# Fitting a nanobody to a helical surface of ComK

A surface that mixes nonpolar and charged groups asks a binder to cover the former closely without stranding the latter away from water. The site on the Bacillus competence protein ComK is of this kind: a largely hydrophobic helical face bordered by arginines.

Target sequence: MHDEDSIHAISNSLMMLLPYKDPLYRTQIHTTQGILYSPKTPLELIKELIISHNFSTYEGRRKAISQKWDLQQNAPIPIDHRRFICAIPTKSPNAWECIWVFYKAIKKIKKGPNKQAILYFCNGDIETLPISYYKMKQQWRKAGNILAQMIMEDFHNGFLY

Starting nanobody: QVQLQESGGGLVQPGGSLRLSCIASGRTSSIIAMGWFRQVPGKERTFVSGIVTIGDRTYYVNSVKGRFTISRDRAKNTVYLQMNSLKPEDTAVYYCAASLEDSRRFYWGQGTQVTVSS

Computed backbone of the complex, before any changes:
């Protein structure tokens, strides 16, 4: 009964949104404080974050990001760039297997035995994801580039106010 | 929440060099960008160079590219501006600025005078 603004309220603690196969729940939410479950899909939760943080739609924001940084599908989506909150898809957001990882939660990424990505989170958690090390690292770098440019544009232009 | 203290200004001949320093104290872990602005009397403060804490990404206004280098020492919470090949046009008061993740306003130092003159 008290979960409507829950994803927005915990945005600073988000680490991953994992698709979850369950009769009631669609997402396993990994946070710095533990695991939560939601009846909403990972993409539905991302859309809620964009509405609550940016007052915009997911499709509009995705298109703008893709165009500005000349990115194809799977562009990282900045949610709150001043707090380094950026959602990183591991594959097409429309794929049922897509996992969303949050930029600021990642401490480092190591290569696993089968060249998969092993994510070391800032809270000490370690997760191996079904994505190659090189693709995950590239996605993480793209998210950092987007965040940094948005911050500097605010700094350069925002000194006005 | 954050205090900024500049140093390193002074009088230098054209073609000379100066290194400005800006030490941050207080809630330094919340800083997302730092940089330098400069102001000539009677004119607006203008951007010179900035560094974003994500990857220490650096940015420069065109008039200083190739001559000025911004860098950061994370352990000392200090940002430097190395100014080479100085010109009379670089004469100004240089202000350090910081942006924090939880505030939309900038925090400013008191400024340090740079004078490039014969």
């Amino acid at each position: 009964m008290h979960d409507e603004d829950s994803i927005h309220a915990i945005s600073n603690s988000l680490m991953m949104l994992l698709p979850y196969k369950d009769p009631l729940y669609r997402t396993q939410i990994h946070t710095t404080q533990g695991i939560l479950y939601s009846p909403k899909t990972p993409l539905e939760l991302i859309k809620e974050l964009i509405i609550s943080h940016n007052f915009s739609t997911y499709e509009g924001r995705r298109k703008a990001i893709s165009q500005k940084w000349d990115l194809q599908q799977n562009a990282p989506i900045p949610i709150d760039h001043r707090r380094f909150i950026c959602a990183i898809p591991t594959k097409s957001p429309n794929a049922w297997e897509c996992i969303w990882v949050f930029y600021k939660a990642i401490k480092k990424i190591k290569k696993g035995p089968n060249k998969q990505a092993i994510l070391y989170f800032c809270n000490g958690d370690i997760e191996t994801l079904p994505i190659s090390y090189y693709k995950m690292k590239q996605q993480w770098r793209k998210a950092g580039n987007i965040l940094a440019q948005m911050i500097m544009e605010d700094f350069h232009n925002g000194f006005l106010y | 929440q954050v205090q900024l203290q500049e140093s390193g200004g002074g009088l230098v001949q054209p073609g000379g060099s100066l290194r400005l320093s800006c030490i941050a104290s207080g809630r330094t872990s919340s800083i997302i960008a730092m940089g330098w602005f400069r102001q000539v009397p009677g004119k607006e403060r203008t951007f010179v160079s900035g560094i974003v804490t994500i990857g220490d990404r650096t940015y420069y206004v065109n008039s200083v590219k190739g001559r000025f280098t911004i860098s950061r020492d994370r352990a000392k919470n200090t940002v430097y501006l190395q100014m080479n090949s100085l010109k009379p046009e670089d004469t100004a008061v240089y202000y350090c600025a910081a942006s924090l993740e939880d505030s939309r306003r900038f925090y400013w130092g008191q400024g340090t005078q740079v004078t490039v003159s014969s």

Residues are numbered sequentially along each chain, without an antibody numbering scheme. All structures and binding effects here are computational predictions, not experimental measurements.

Initially, the nanobody's CDR1 and framework surround target Phe155, CDR2 lies along the helix from Gly144 to Met152, and CDR3 hydrogen-bonds to target Arg82. Each mutant is compared with the parent sequence, the best design up to that point.

## 1. Met34Gly and Arg104Lys

This mutant's predicted binding is essentially unchanged, and the parent sequence stays. In CDR1, methionine and glycine alike only graze target Phe155. In CDR3, Arg104 sits near the like charge of target Arg82; lysine makes little contact there but remains positive.

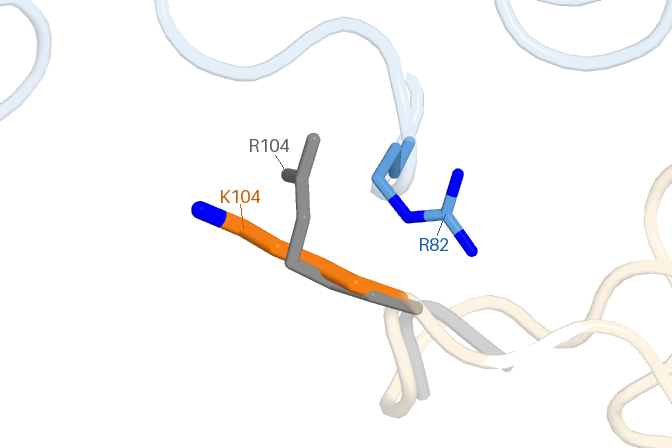
Arg104Lys beside target Arg82, with the old side chain in gray, the new one in orange and target residues in blue. Throughout, dashed lines are the polar contacts of just the one model drawn; the description keeps to bonds found in a majority of the models.

## 2. Ala33Lys and Arg57Ile

The predicted effect is strongly negative, and neither mutation is kept. No reliable pose emerges. Ala33 in CDR1 rests against target Phe155, where a long, charged lysine may not fit. Isoleucine in CDR2 cannot reproduce Arg57's hydrogen bond to target Asn145. Either could contribute.

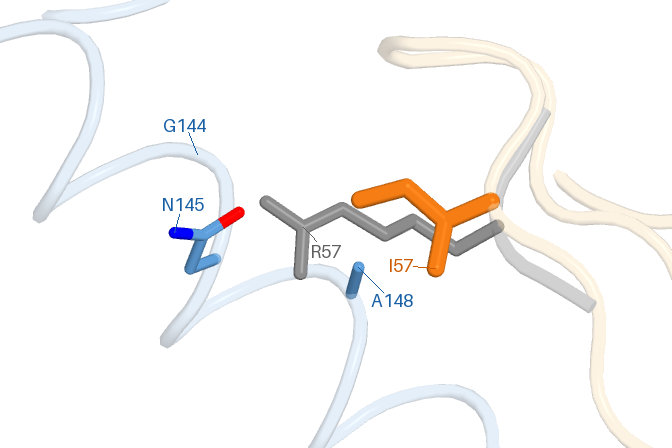
Arg57Ile with target Gly144, Asn145 and Ala148.

## 3. Arg57Ser

The predicted effect is neutral, so arginine remains. Serine gives up the hydrogen bond and packing with target Asn145 and only brushes Ala148. Those contacts appear dispensable, which shifts suspicion for the previous result toward Lys33 without clearing Ile57.

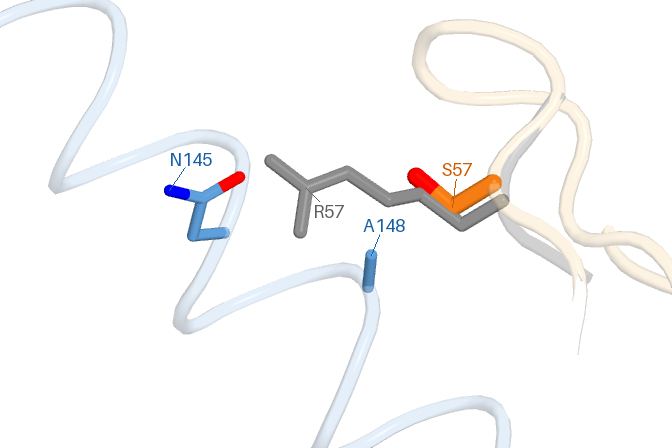
Arg57Ser with target Asn145 and Ala148.

## 4. Ile54Trp

Tryptophan makes a much poorer predicted binder and is discarded. Ile54 in CDR2 nestles among target Phe84, Tyr103, Gly144, Leu147 and Ala148. The mutant cannot be placed with confidence, plausibly because a rigid indole is too large for this hydrophobic recess.

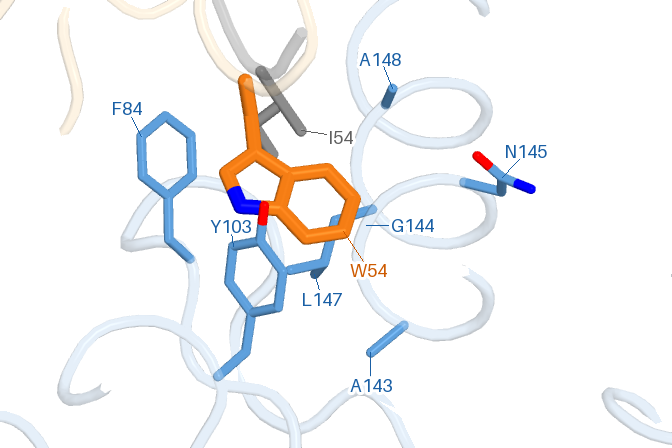
Ile54Trp laid onto the parent pose, among target Phe84, Tyr103, Gly144, Leu147 and Ala148.

## 5. Ile32Asp

Here the predicted effect is severely negative, and the parent sequence is retained. Ile32 in CDR1 lies against target Arg82, Phe84 and Ile151; with aspartate, the binding geometry becomes uncertain. Although arginine offers an opposite charge, the other neighbors are nonpolar, and burying a carboxylate beside them is probably costly.

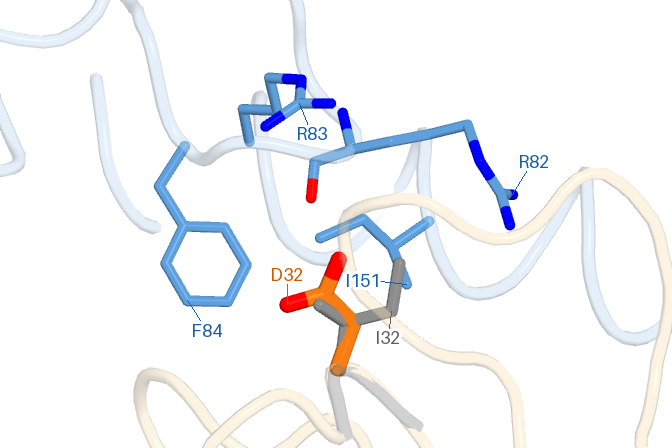
Ile32Asp laid onto the parent pose, near target Arg82, Phe84 and Ile151.

## 6. Tyr59Gln and Ser99Gly

The pair yields a poorer predicted binder and is dropped. Glutamine in CDR2 preserves the tyrosine's contact with target Met152, though without an aromatic face. Glycine in CDR3 loses Ser99's hydrogen bond to target Arg82 and most of its contact with Phe155. That loss is a plausible cause, but the mutations are not tested separately.

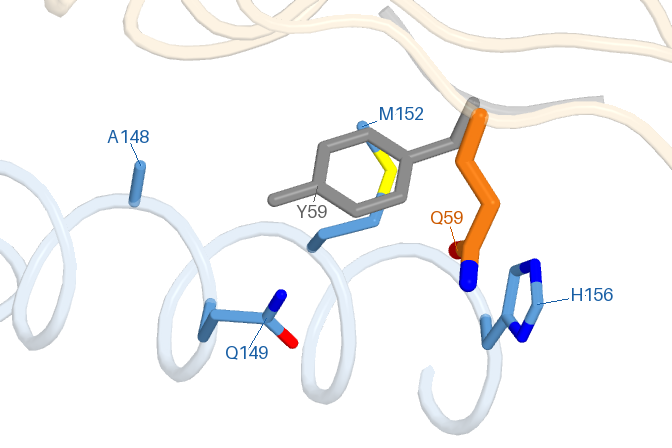
Tyr59Gln with target Ala148, Gln149, Met152 and His156.

## 7. Ile32Val and Val52Phe

This mutant is a far poorer predicted binder, so neither change carries forward. It has no dependable pose. Valine shortens the CDR1 side chain that meets target Phe84 and Ile151, while phenylalanine enlarges the CDR2 side chain against target Ala148, Ile151 and Met152. Both remain hydrophobic, suggesting a problem of shape at one or both positions.

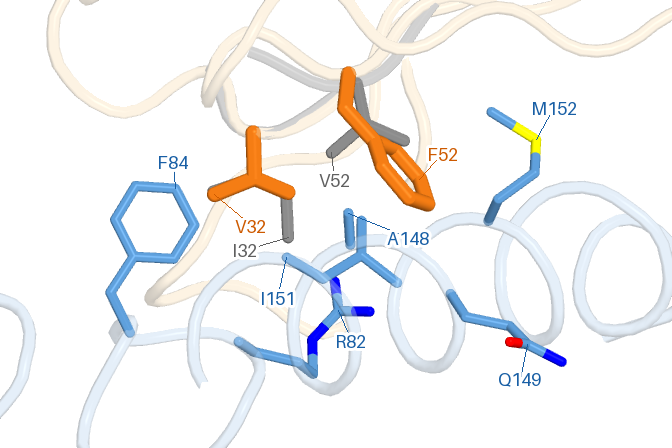
Val52Phe and Ile32Val laid onto the parent pose, near target Arg82, Phe84, Ala148, Ile151 and Met152.

## 8. Tyr59Leu and Ala97Val

Together these have a large negative predicted effect and are set aside. The arrangement of the complex is unresolved. Leucine removes the ring lying on target Met152, and valine adds branching where Ala97 of CDR3 meets target Phe155. Crowding at Phe155 is possible, but both mutants lacking Tyr59 have fared poorly, so that loss may matter too.

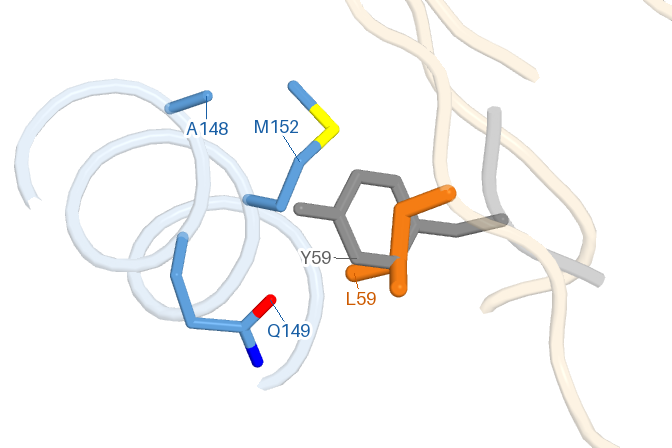
Tyr59Leu with target Ala148, Gln149 and Met152.

## 9. Phe106Gly

The mutant is a better predicted binder and becomes the parent sequence. Phe106 in CDR3 lies against target Phe155, Gly158 and Phe159, whereas glycine retains only a glancing contact with Phe159. The contacts do not explain the gain; perhaps the ring fits awkwardly against this part of the target.

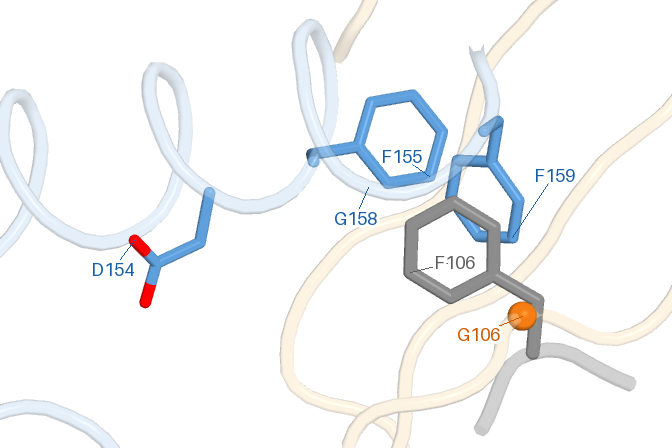
Phe106Gly with target Asp154, Phe155, Gly158 and Phe159.

## 10. Met34Gly

On its own, this mutation leaves predicted binding about level, and it is not adopted. Either residue is marginal to target Phe155, consistent with position 34 contributing little directly to the interface.

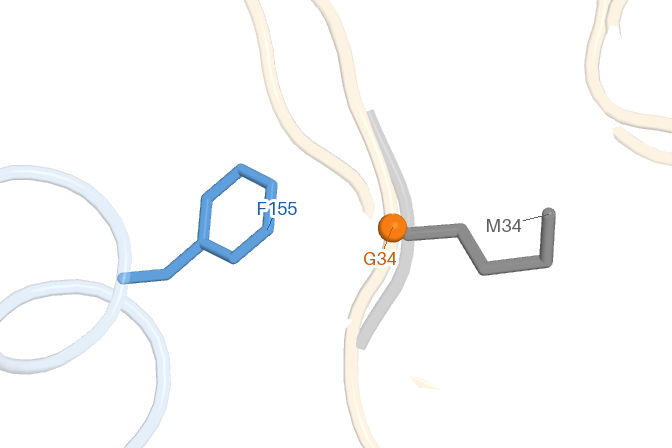
Met34Gly near target Phe155.

## 11. Gly50Asp

The predicted effect is negative, and glycine stays. Gly50 in CDR2 scarcely reaches target Met152, while aspartate presses against Phe155. The added contact puts a carboxylate beside an aromatic ring, which probably cannot compensate for the water it must shed.

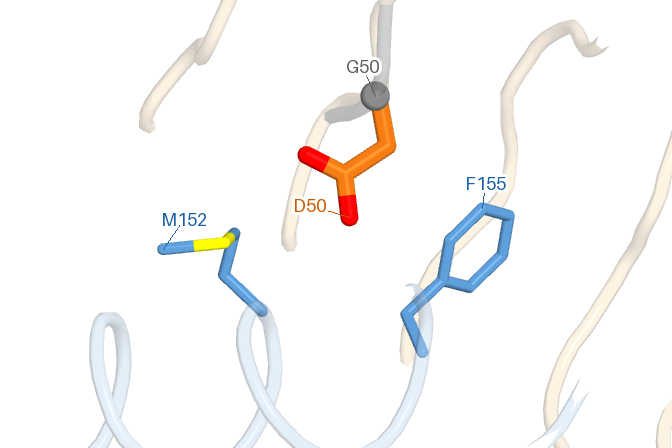
Gly50Asp with target Met152 and Phe155.

## 12. Arg57Thr

Threonine gives a comparable predicted binder, leaving the parent sequence in place. Like serine, it forfeits the hydrogen bond to target Asn145 and makes only slight contact with Ala148. Small polar residues seem adequate here.

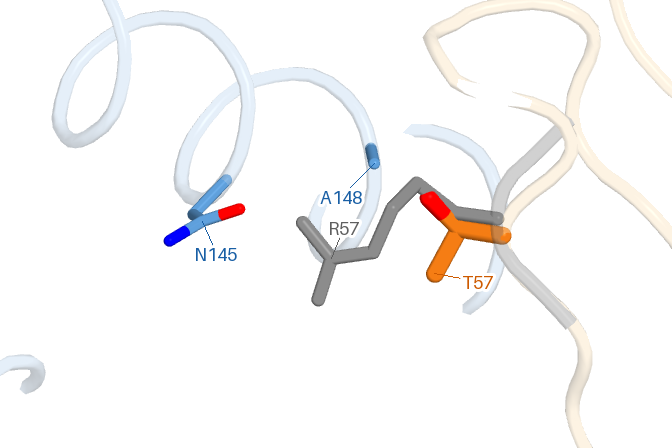
Arg57Thr with target Asn145 and Ala148.

## 13. Met34Gly and Gly106Asn

The predicted effect is positive, and both mutations enter the parent sequence. Asn106 lies against target Phe155 and hydrogen-bonds to its backbone, interactions that glycine lacked. Binder Phe37 and Arg105 gain contacts with target His156 and Tyr161, respectively, while binder Ala97 loses target Phe159 and Ser99 loses Phe155.

Gly34 remains peripheral and was neutral alone in the same parent. Asparagine is therefore the likelier source of the gain, its compact amide suiting an accessible backbone group.

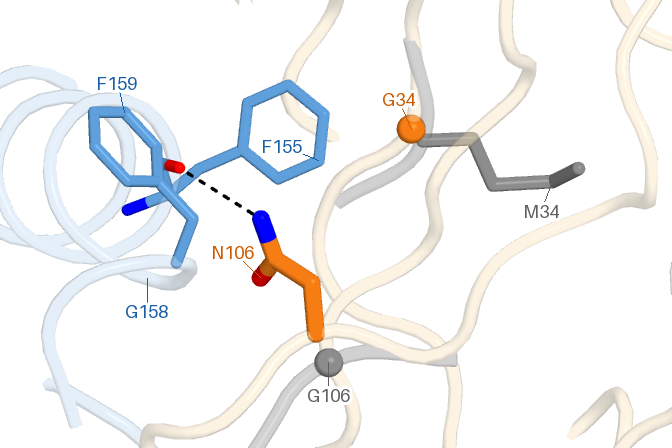
Gly106Asn and Met34Gly with target Phe155, Gly158 and Phe159.

## 14. Ala97Phe and Leu100Asp

A much poorer predicted binder results, and both CDR3 mutations are rejected. No convincing pose is found. Leu100 bonds to target Arg82 through its backbone, which aspartate could in principle also do. Phenylalanine adds considerable bulk against target Phe155. Both enlargements of Ala97 accompany large losses, suggesting limited room, although neither is isolated.

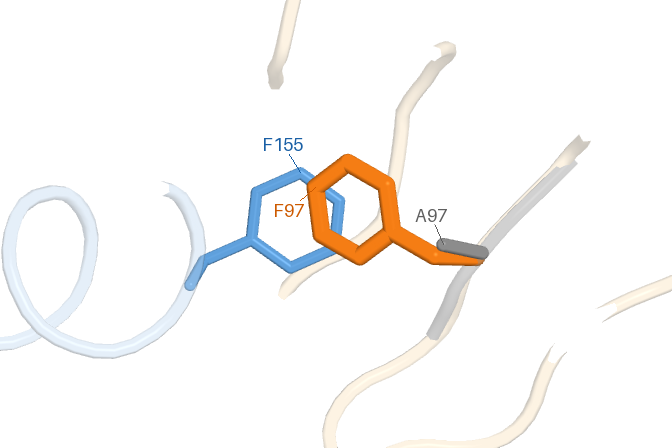
Ala97Phe laid onto the parent pose, beside target Phe155.

## 15. Val52Leu and Ile54Leu

This double mutant is a better predicted binder and replaces the parent sequence. Leu52 keeps valine's contacts with target Ala148, Ile151 and Met152. Leu54 still meets target Phe84, Tyr103 and Leu147, but exchanges Gly144 for Ala148. Binder Arg57 loses its packing against target Asn145 and a hydrogen bond to the Gly144 backbone.

Leucine may follow the helix surface more closely without the rigid bulk of an aromatic ring. The credit belongs to the pair.

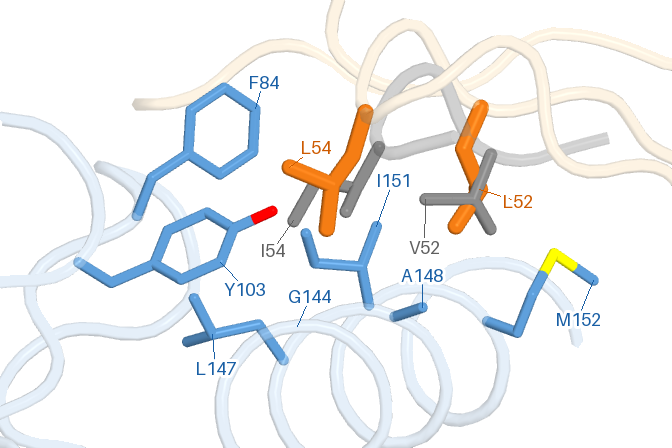
Ile54Leu and Val52Leu with target Phe84, Tyr103, Leu147, Ala148, Ile151 and Met152.

## 16. Leu54Glu and Ser103Asp

The predicted effect is sharply negative, and the parent sequence stands. Glu54 still touches target Phe84 and Tyr103 and hydrogen-bonds to the latter, but loses Leu147 and Ala148. In CDR3, Asp103 preserves serine's backbone bond to target Arg82, and binder Arg57 regains its bond to the target Gly144 backbone. The added bonds probably cannot repay placing a charge in a hydrophobic recess, though Asp103 may share responsibility.

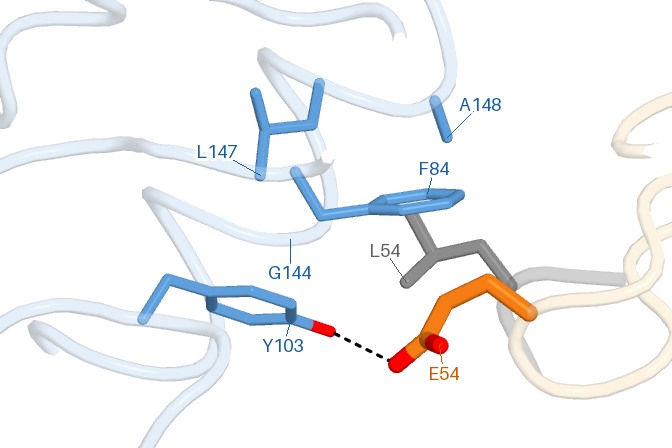
Leu54Glu with target Phe84, Tyr103, Gly144, Leu147 and Ala148.

## What the ComK site asks of a binder

The best design is mutant 15, which carries Met34Gly, Val52Leu, Ile54Leu and Phe106Asn. It is a far better predicted binder than the starting nanobody, and its interface is modelled with confidence.

Final nanobody: QVQLQESGGGLVQPGGSLRLSCIASGRTSSIIAGGWFRQVPGKERTFVSGILTLGDRTYYVNSVKGRFTISRDRAKNTVYLQMNSLKPEDTAVYYCAASLEDSRRNYWGQGTQVTVSS

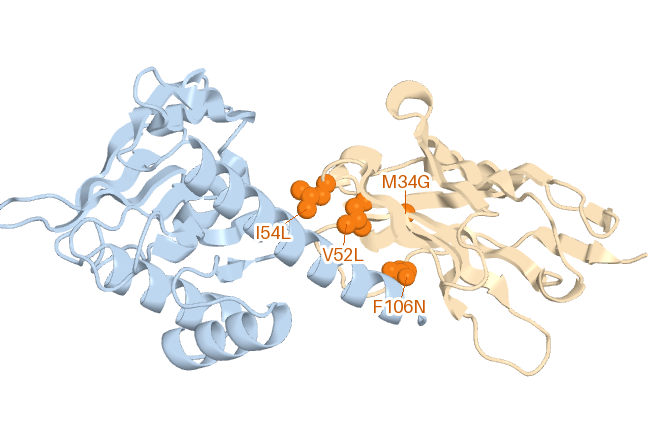
The final complex, with ComK in pale blue, the nanobody in pale orange and side chains differing from the start as orange spheres.

The predictions favor medium-sized aliphatic side chains at binder positions 32, 52 and 54. Ile32, Leu52 and Leu54 together cover target Phe84, Tyr103, Leu147, Ala148, Ile151 and Met152. Around target Phe155, they favor keeping Ala33, Gly50 and Ala97 small, although the evidence at 33 and 97 comes from paired mutations. Framework Phe37 and Phe47 also enclose this ring, but are never varied.

At position 106, the predictions prefer a compact polar residue to phenylalanine: the final Asn106 hydrogen-bonds to the target backbone at Phe155 and Gly158. They also support, less directly, retaining binder Tyr59 against target Met152 and Ser99 bonded to target Arg82, which the backbones of binder Leu100 and Ser103 also engage. Positions 34 and 57 appear more permissive.

What the predictions disfavor is acidic side chains at 32, 50 and probably 54, and aromatic bulk at 54 and possibly 52 and 97. An extra contact or hydrogen bond is not expected to help if it crowds the target or buries an unpaired charge.